Scientist: The target is a DUF1858 domain-containing protein from Lactobacillales: MLDNRINIDQPVYKMIQDHPEILDVLVELGFEPLANPTLLQSVGRVTSLRQGAKIINKPLASIIENLEWNGYQIITNQDLTE

The starting antibody Fv, numbered sequentially along each chain, is: VH: QVQLQESGPGLVKPSETLSLTCTVSGGSISSGLFFWGWIRQPPGKGLEWIGSIAHDFFTNYNPSLKSRVTISVDTSKNQFSLKMNSMTAADTAVYYCARDGDGESGYTYEYVGLLFDYWGQGTLVTVSS VL: QSALTQPPSVSGAPGQRVAISCTGSSANILSLLFVHWYQQLPRTAPKLLIYGNDGRPSGVPDRFSGSQSGTSASLVITGLQPEDEADYFCQSFDLKRATHVFGTGTKVTVL

Colleague: All structures and binding effects here are predictions rather than measurements, and they may be mistaken.

Scientist: For the first trial, I'm thinking about Y to N at VH position 109. Worth it?

Colleague: Not for binding; no change is expected. In CDR-H3, the tyrosine only grazes the target's D9, while the asparagine rests against its R50. The starting design remains the template.

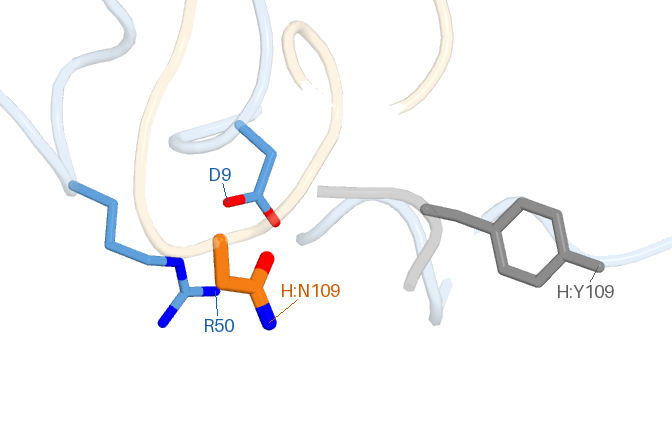
Y to N at VH 109 near the target's D9 and R50, with the old side chain gray, the new one orange and target residues blue. Here and below, any dashes link polar atoms that lie close in one sampled model; the description keeps to bonds found in a majority of the models.

Scientist: Is binding enhanced by F to N at VH position 58?

Colleague: No, it is predicted to be greatly diminished. This CDR-H2 phenylalanine lies against the target's helical Q41 and S42. With asparagine there is no reliable placement of the binder, so I can only infer that a small polar group cannot replace the ring's broad surface. We keep phenylalanine.

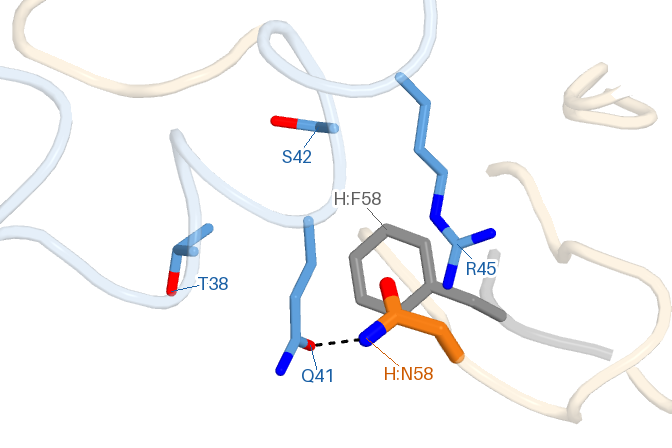
F to N at VH 58, with the target's T38, Q41, S42 and R45.

Scientist: Do G to D at VH position 32 and E to D at VH position 110, together, do anything to binding?

Colleague: Yes, they are predicted to strengthen it, and both enter the template. Position 32, in CDR-H1, has no consistent target contact either way. In CDR-H3, E110 forms a salt bridge with the target's K54, which the shorter aspartate only brushes. Elsewhere, VH F58 gains contact with the target's T38, and VL L33 with its V43. The binder may settle differently, but neither mutation can be credited alone.

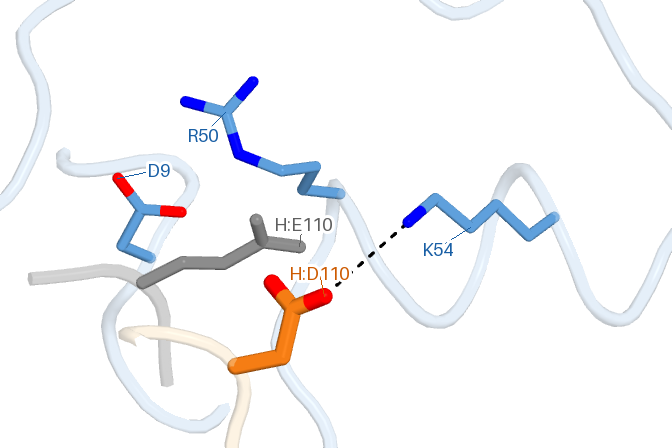
E to D at VH 110, with the target's D9, R50 and K54.

Scientist: Does Y to I at VH position 111 improve binding, or is it a liability?

Colleague: Neither; it's predicted to be neutral. This CDR-H3 tyrosine lies against the target's P11, whereas isoleucine just skims its Q51. The backbone of VH Y109 gains a hydrogen bond to Q51, but VL L33 leaves the target's V43. These shifts may cancel, and the template stands.

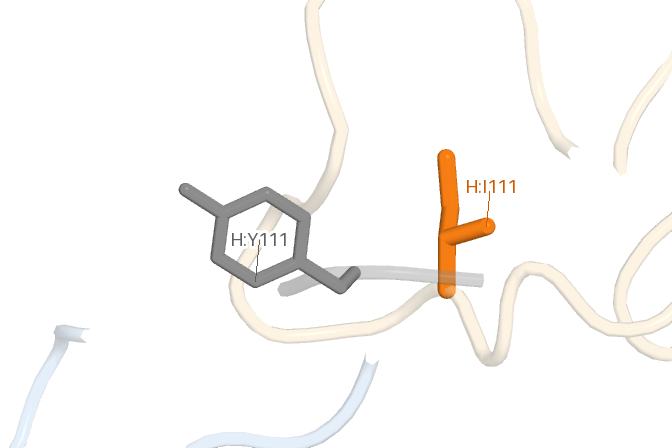
Y to I at VH 111.

Scientist: Would Y to T at VH position 109 be a step backward?

Colleague: No, the prediction is more like standing still. The template's tyrosine meets the target's Q78, while threonine finds no lasting partner, and VL L33 again leaves the target's V43. Since asparagine is also tolerated, this ring seems to contribute little. Tyrosine stays.

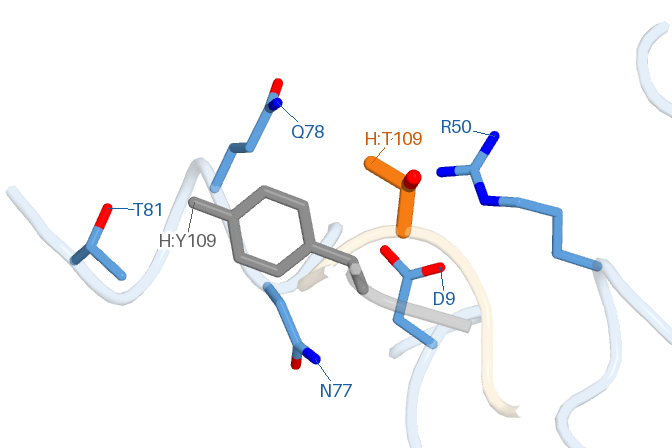
Y to T at VH 109, with the target's D9, R50, N77, Q78 and T81.

Scientist: How would you classify predicted binding with Y to F at VH position 111: increased, decreased or unchanged?

Colleague: Increased. Instead of meeting the target's P11, the ring now nestles among its V43, V46, Q51 and I55, although VL L33 and L95 lose contact with V43. Shedding the hydroxyl probably makes this largely hydrophobic patch easier to occupy. Isoleucine brings no such gain, so ring shape seems to matter too. F111 joins the template.

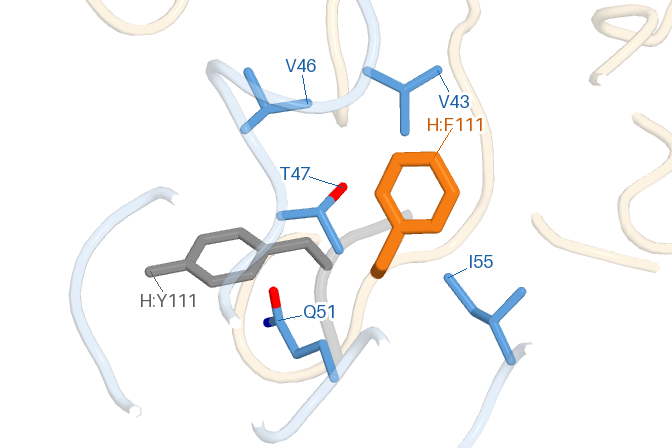
Y to F at VH 111, with the target's V43, V46, T47, Q51 and I55.

Scientist: Is D to A at VH position 102 worth making?

Colleague: Probably, yes. A gain in binding is predicted, and the alanine is carried forward. Both residues sit in CDR-H3 against the target's V46, so the partner is unchanged. The likely difference is that aspartate must give up water beside a valine that cannot satisfy its charge, while a methyl group suits that neighbor.

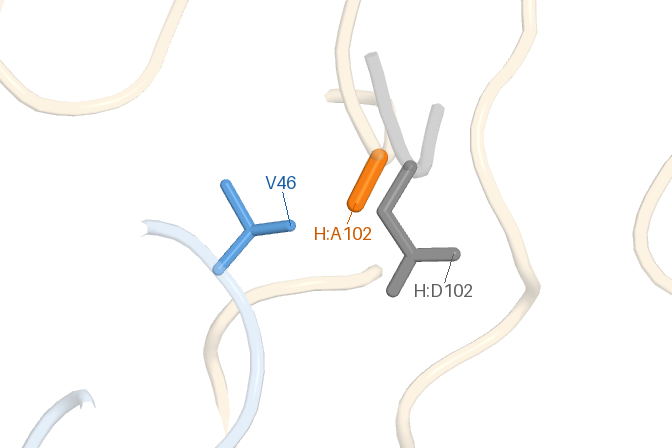
D to A at VH 102, with the target's V46.

Scientist: Does E to Y at VH position 104 enhance binding?

Colleague: Yes, the prediction is enhanced binding. The glutamate in CDR-H3 has no regular partner on the target. Tyrosine hydrogen-bonds to the backbone of the target's V46 and leans on its Q51. VH D110 also gains contact with the target's K54, and VL L95 with its V43, while VH F111 lets go of V46. A long side chain that can donate a hydrogen bond plausibly makes use of an idle position. This becomes the template.

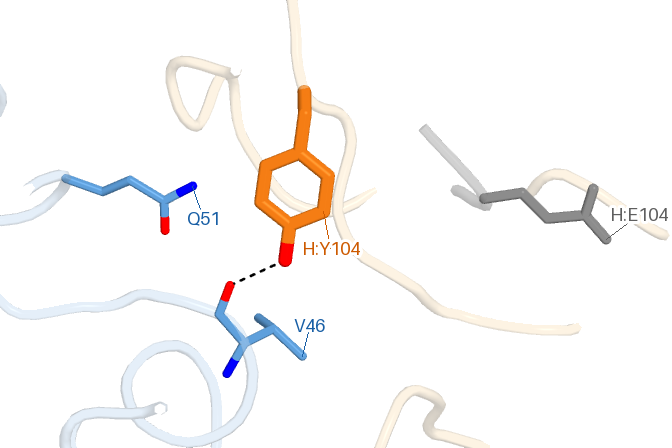
E to Y at VH 104, with the target's V46 and Q51.

Scientist: Does Y to S at VH position 107 do anything at all?

Colleague: Not really, it's predicted to be neutral. Neither side chain keeps hold of the target from this spot in CDR-H3, which probably explains why so large a size change is tolerated. The template keeps tyrosine.

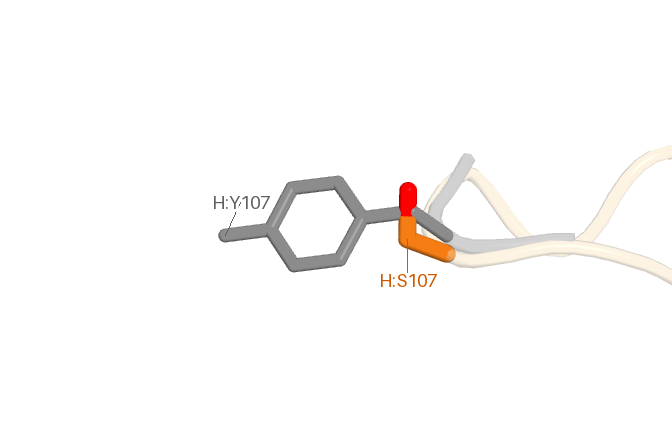
Y to S at VH 107.

Scientist: Is F to L at VH position 35 an improvement or a liability?

Colleague: It's a predicted liability. The CDR-H1 phenylalanine presses against the target's S42 and R45, which leucine scarcely reaches, and VH F58 loses its own contact with R45. Leucine is hydrophobic too, so what is missing is presumably the ring's reach and flat face, which suit an arginine neighbor. F35 stays.

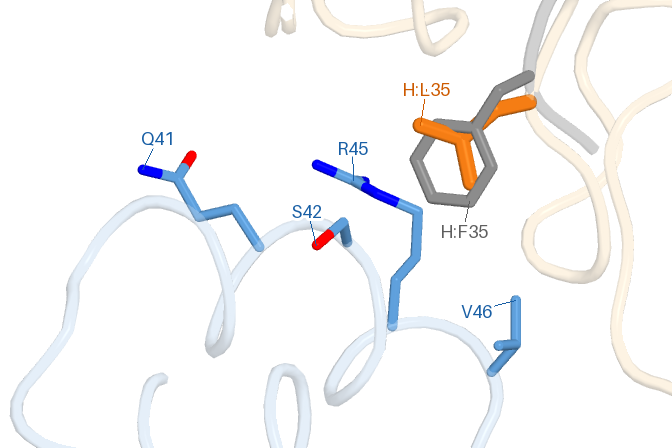
F to L at VH 35, with the target's Q41, S42, R45 and V46.

Scientist: Would F to W at VH position 58 set the binder back?

Colleague: No, predicted binding holds about level. Both rings cover the target's T38, Q41, S42 and R45. With tryptophan, though, VH N60 loses the target's T38, VL F93 its L39, and VL L95 its V43. The larger ring seems to do the same job while disturbing nearby packing. We retain phenylalanine.

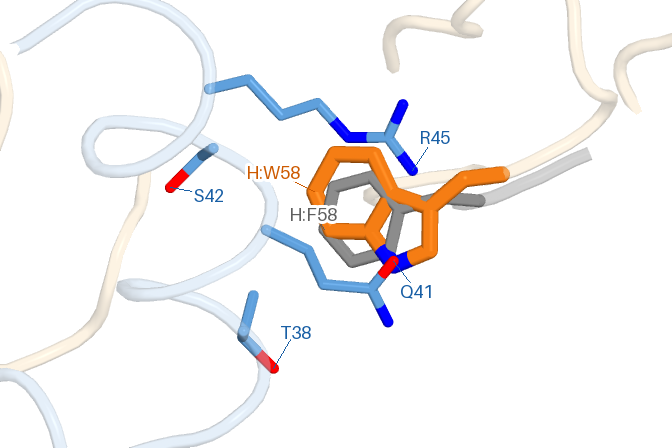
F to W at VH 58, with the target's T38, Q41, S42 and R45.

Scientist: Classify the effect of K to N at VL position 96.

Colleague: Unchanged, as predicted binding goes. The CDR-L3 lysine lightly touches the target's N36 and L39. With asparagine, a backbone hydrogen bond forms to N36, but VL F93 and L95 lose the target's L39 and V43, respectively. The new bond may only offset that lost packing, and the mutation is left out.

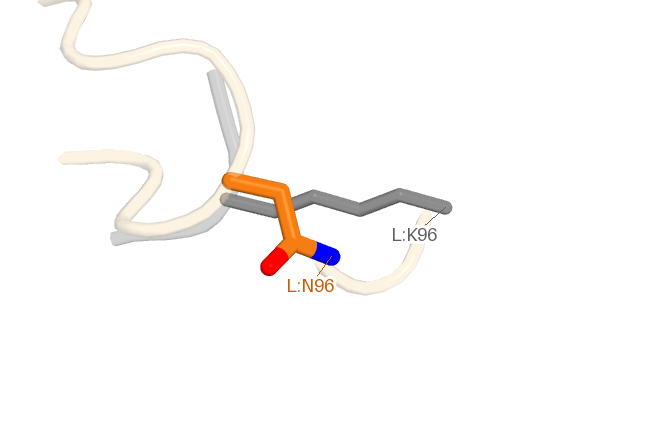
K to N at VL 96.

Scientist: I'm considering T to S at VH position 108. Worth it?

Colleague: Not for binding; no difference is expected. Either CDR-H3 residue hydrogen-bonds to the target's K54. Both carry a hydroxyl, and threonine's extra methyl appears unimportant. The template is unchanged.

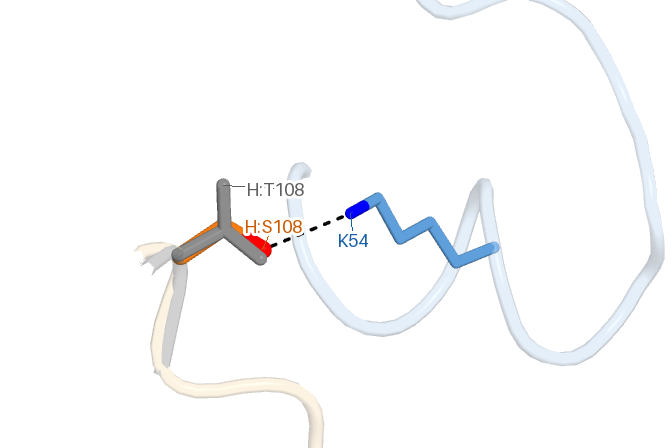
T to S at VH 108, with the target's K54.

Scientist: Is binding enhanced by F to T at VH position 58?

Colleague: No, it's predicted to be diminished. Threonine still touches the target's Q41 and hydrogen-bonds to its R45, but gives up T38 and S42. VH F35 picks up the target's V46, while VL F93 loses its L39. With asparagine faring badly and tryptophan holding level, I infer that broad aromatic coverage matters more here than a hydrogen bond. F58 remains.

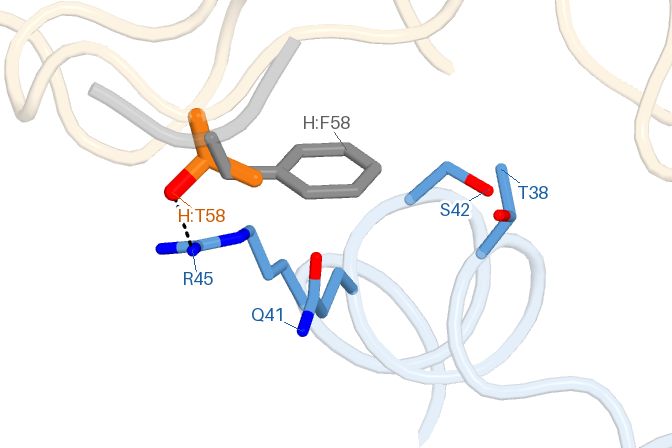
F to T at VH 58, with the target's T38, Q41, S42 and R45.

Scientist: Does L to K at VH position 33 affect binding?

Colleague: Not really, the predicted effect is neutral. Both residues only graze the target's V46 from CDR-H1, so the added charge can probably stay in water. We keep leucine.

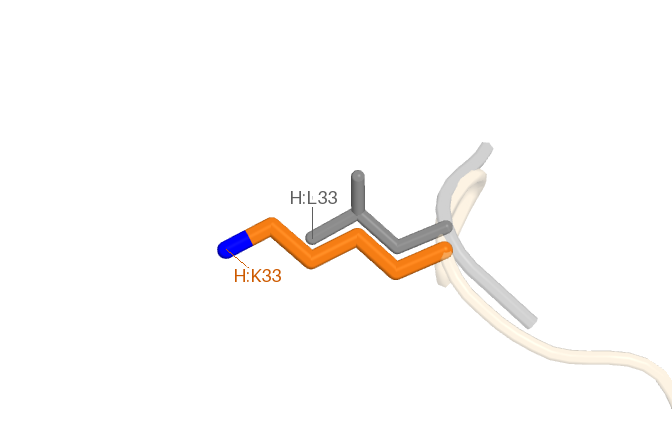
L to K at VH 33.

Scientist: Does F to Y at VL position 93 help binding or hurt it?

Colleague: Neither, according to the prediction. Both CDR-L3 rings sit against the target's L39 and V43. Tyrosine adds a hydrogen bond to its S42, while VH F58 loses contact with its R45. A hydroxyl trades bonds with water for any new one, which may limit the benefit. The template keeps phenylalanine.

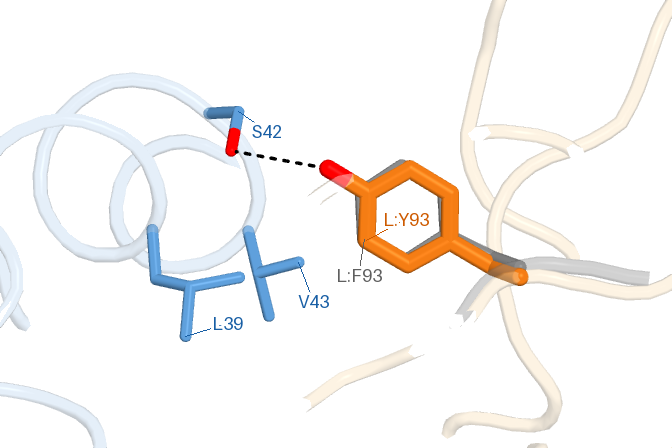
F to Y at VL 93, with the target's L39, S42 and V43.

Scientist: Would Y to R at VH position 104 be a step backward?

Colleague: No, it's expected to stand about still. Arginine preserves the hydrogen bond to the target's V46 backbone and hydrogen-bonds to its Q51, where tyrosine rests. VL F93 and L95 lose the target's L39 and V43. This suggests that reach and hydrogen-bond donation count for more than aromaticity at 104. Tyrosine stays.

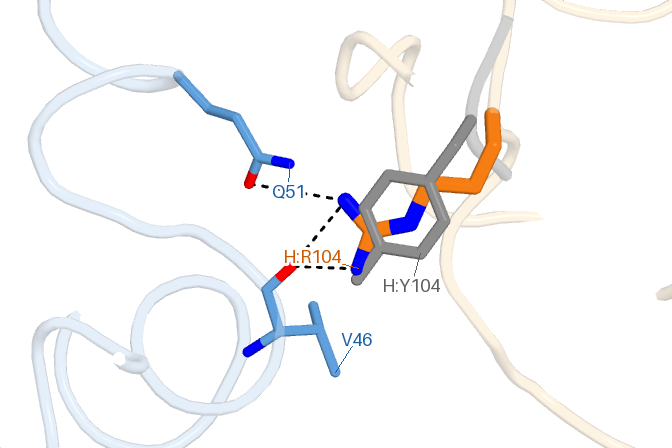
Y to R at VH 104, with the target's V46 and Q51.

Scientist: And D to E at VH position 32: increased, decreased or unchanged?

Colleague: Predicted binding is unchanged. Either acid makes only glancing contact with the target's R45, so the extra length yields no salt bridge, and VH F58 loses its contact with R45. Aspartate stays.

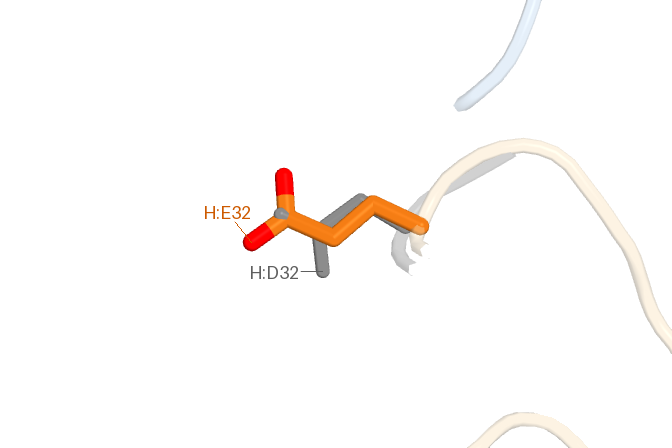
D to E at VH 32.

Scientist: Which design comes out best overall?

Colleague: The template with five VH mutations: G to D at 32, D to A at 102, E to Y at 104, E to D at 110 and Y to F at 111. It is predicted to bind far better than the starting design, with a confidently modelled interface. Its sequence is: VH: QVQLQESGPGLVKPSETLSLTCTVSGGSISSDLFFWGWIRQPPGKGLEWIGSIAHDFFTNYNPSLKSRVTISVDTSKNQFSLKMNSMTAADTAVYYCARDGAGYSGYTYDFVGLLFDYWGQGTLVTVSS VL: QSALTQPPSVSGAPGQRVAISCTGSSANILSLLFVHWYQQLPRTAPKLLIYGNDGRPSGVPDRFSGSQSGTSASLVITGLQPEDEADYFCQSFDLKRATHVFGTGTKVTVL

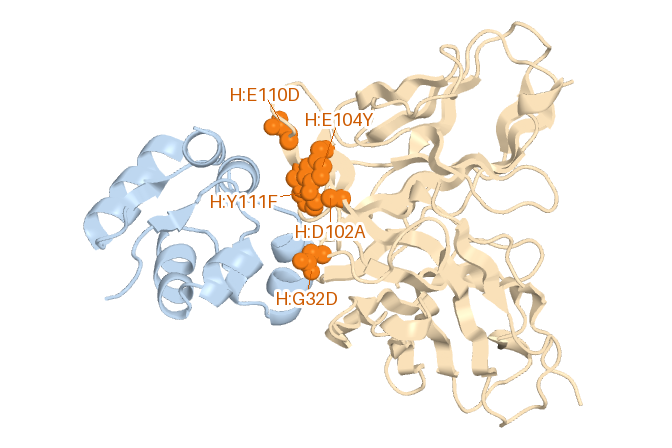
The whole final complex, with the target pale blue, the binder pale orange and side chains that differ from the start as orange spheres.

Scientist: So what does this target want from a binder?

Colleague: The predictions favor aromatic coverage of its helical surface from T38 to R45, supplied by VH F35 and F58, with VH D56 forming a salt bridge to R45. They favor nonpolar side chains around the target's L39, V43, V46 and I55: phenylalanine at VH 111, alanine at VH 102, and a ring at VL 93 alongside VL L95. VH 104 suits a long hydrogen-bond donor that reaches the target's V46 backbone and Q51. In the final model, the target's K54 pairs with a small hydroxyl residue at VH 108 and forms a salt bridge with VH D110, though that aspartate is never tried alone.

The predictions argue against small polar residues at VH 58, leucine at VH 35, acids at VH 102 or 104, and tyrosine or isoleucine in place of VH F111. The substitutions tried at VH 33, 107 and 109 make little difference, and an extra hydrogen bond brings no expected gain when packing is lost elsewhere.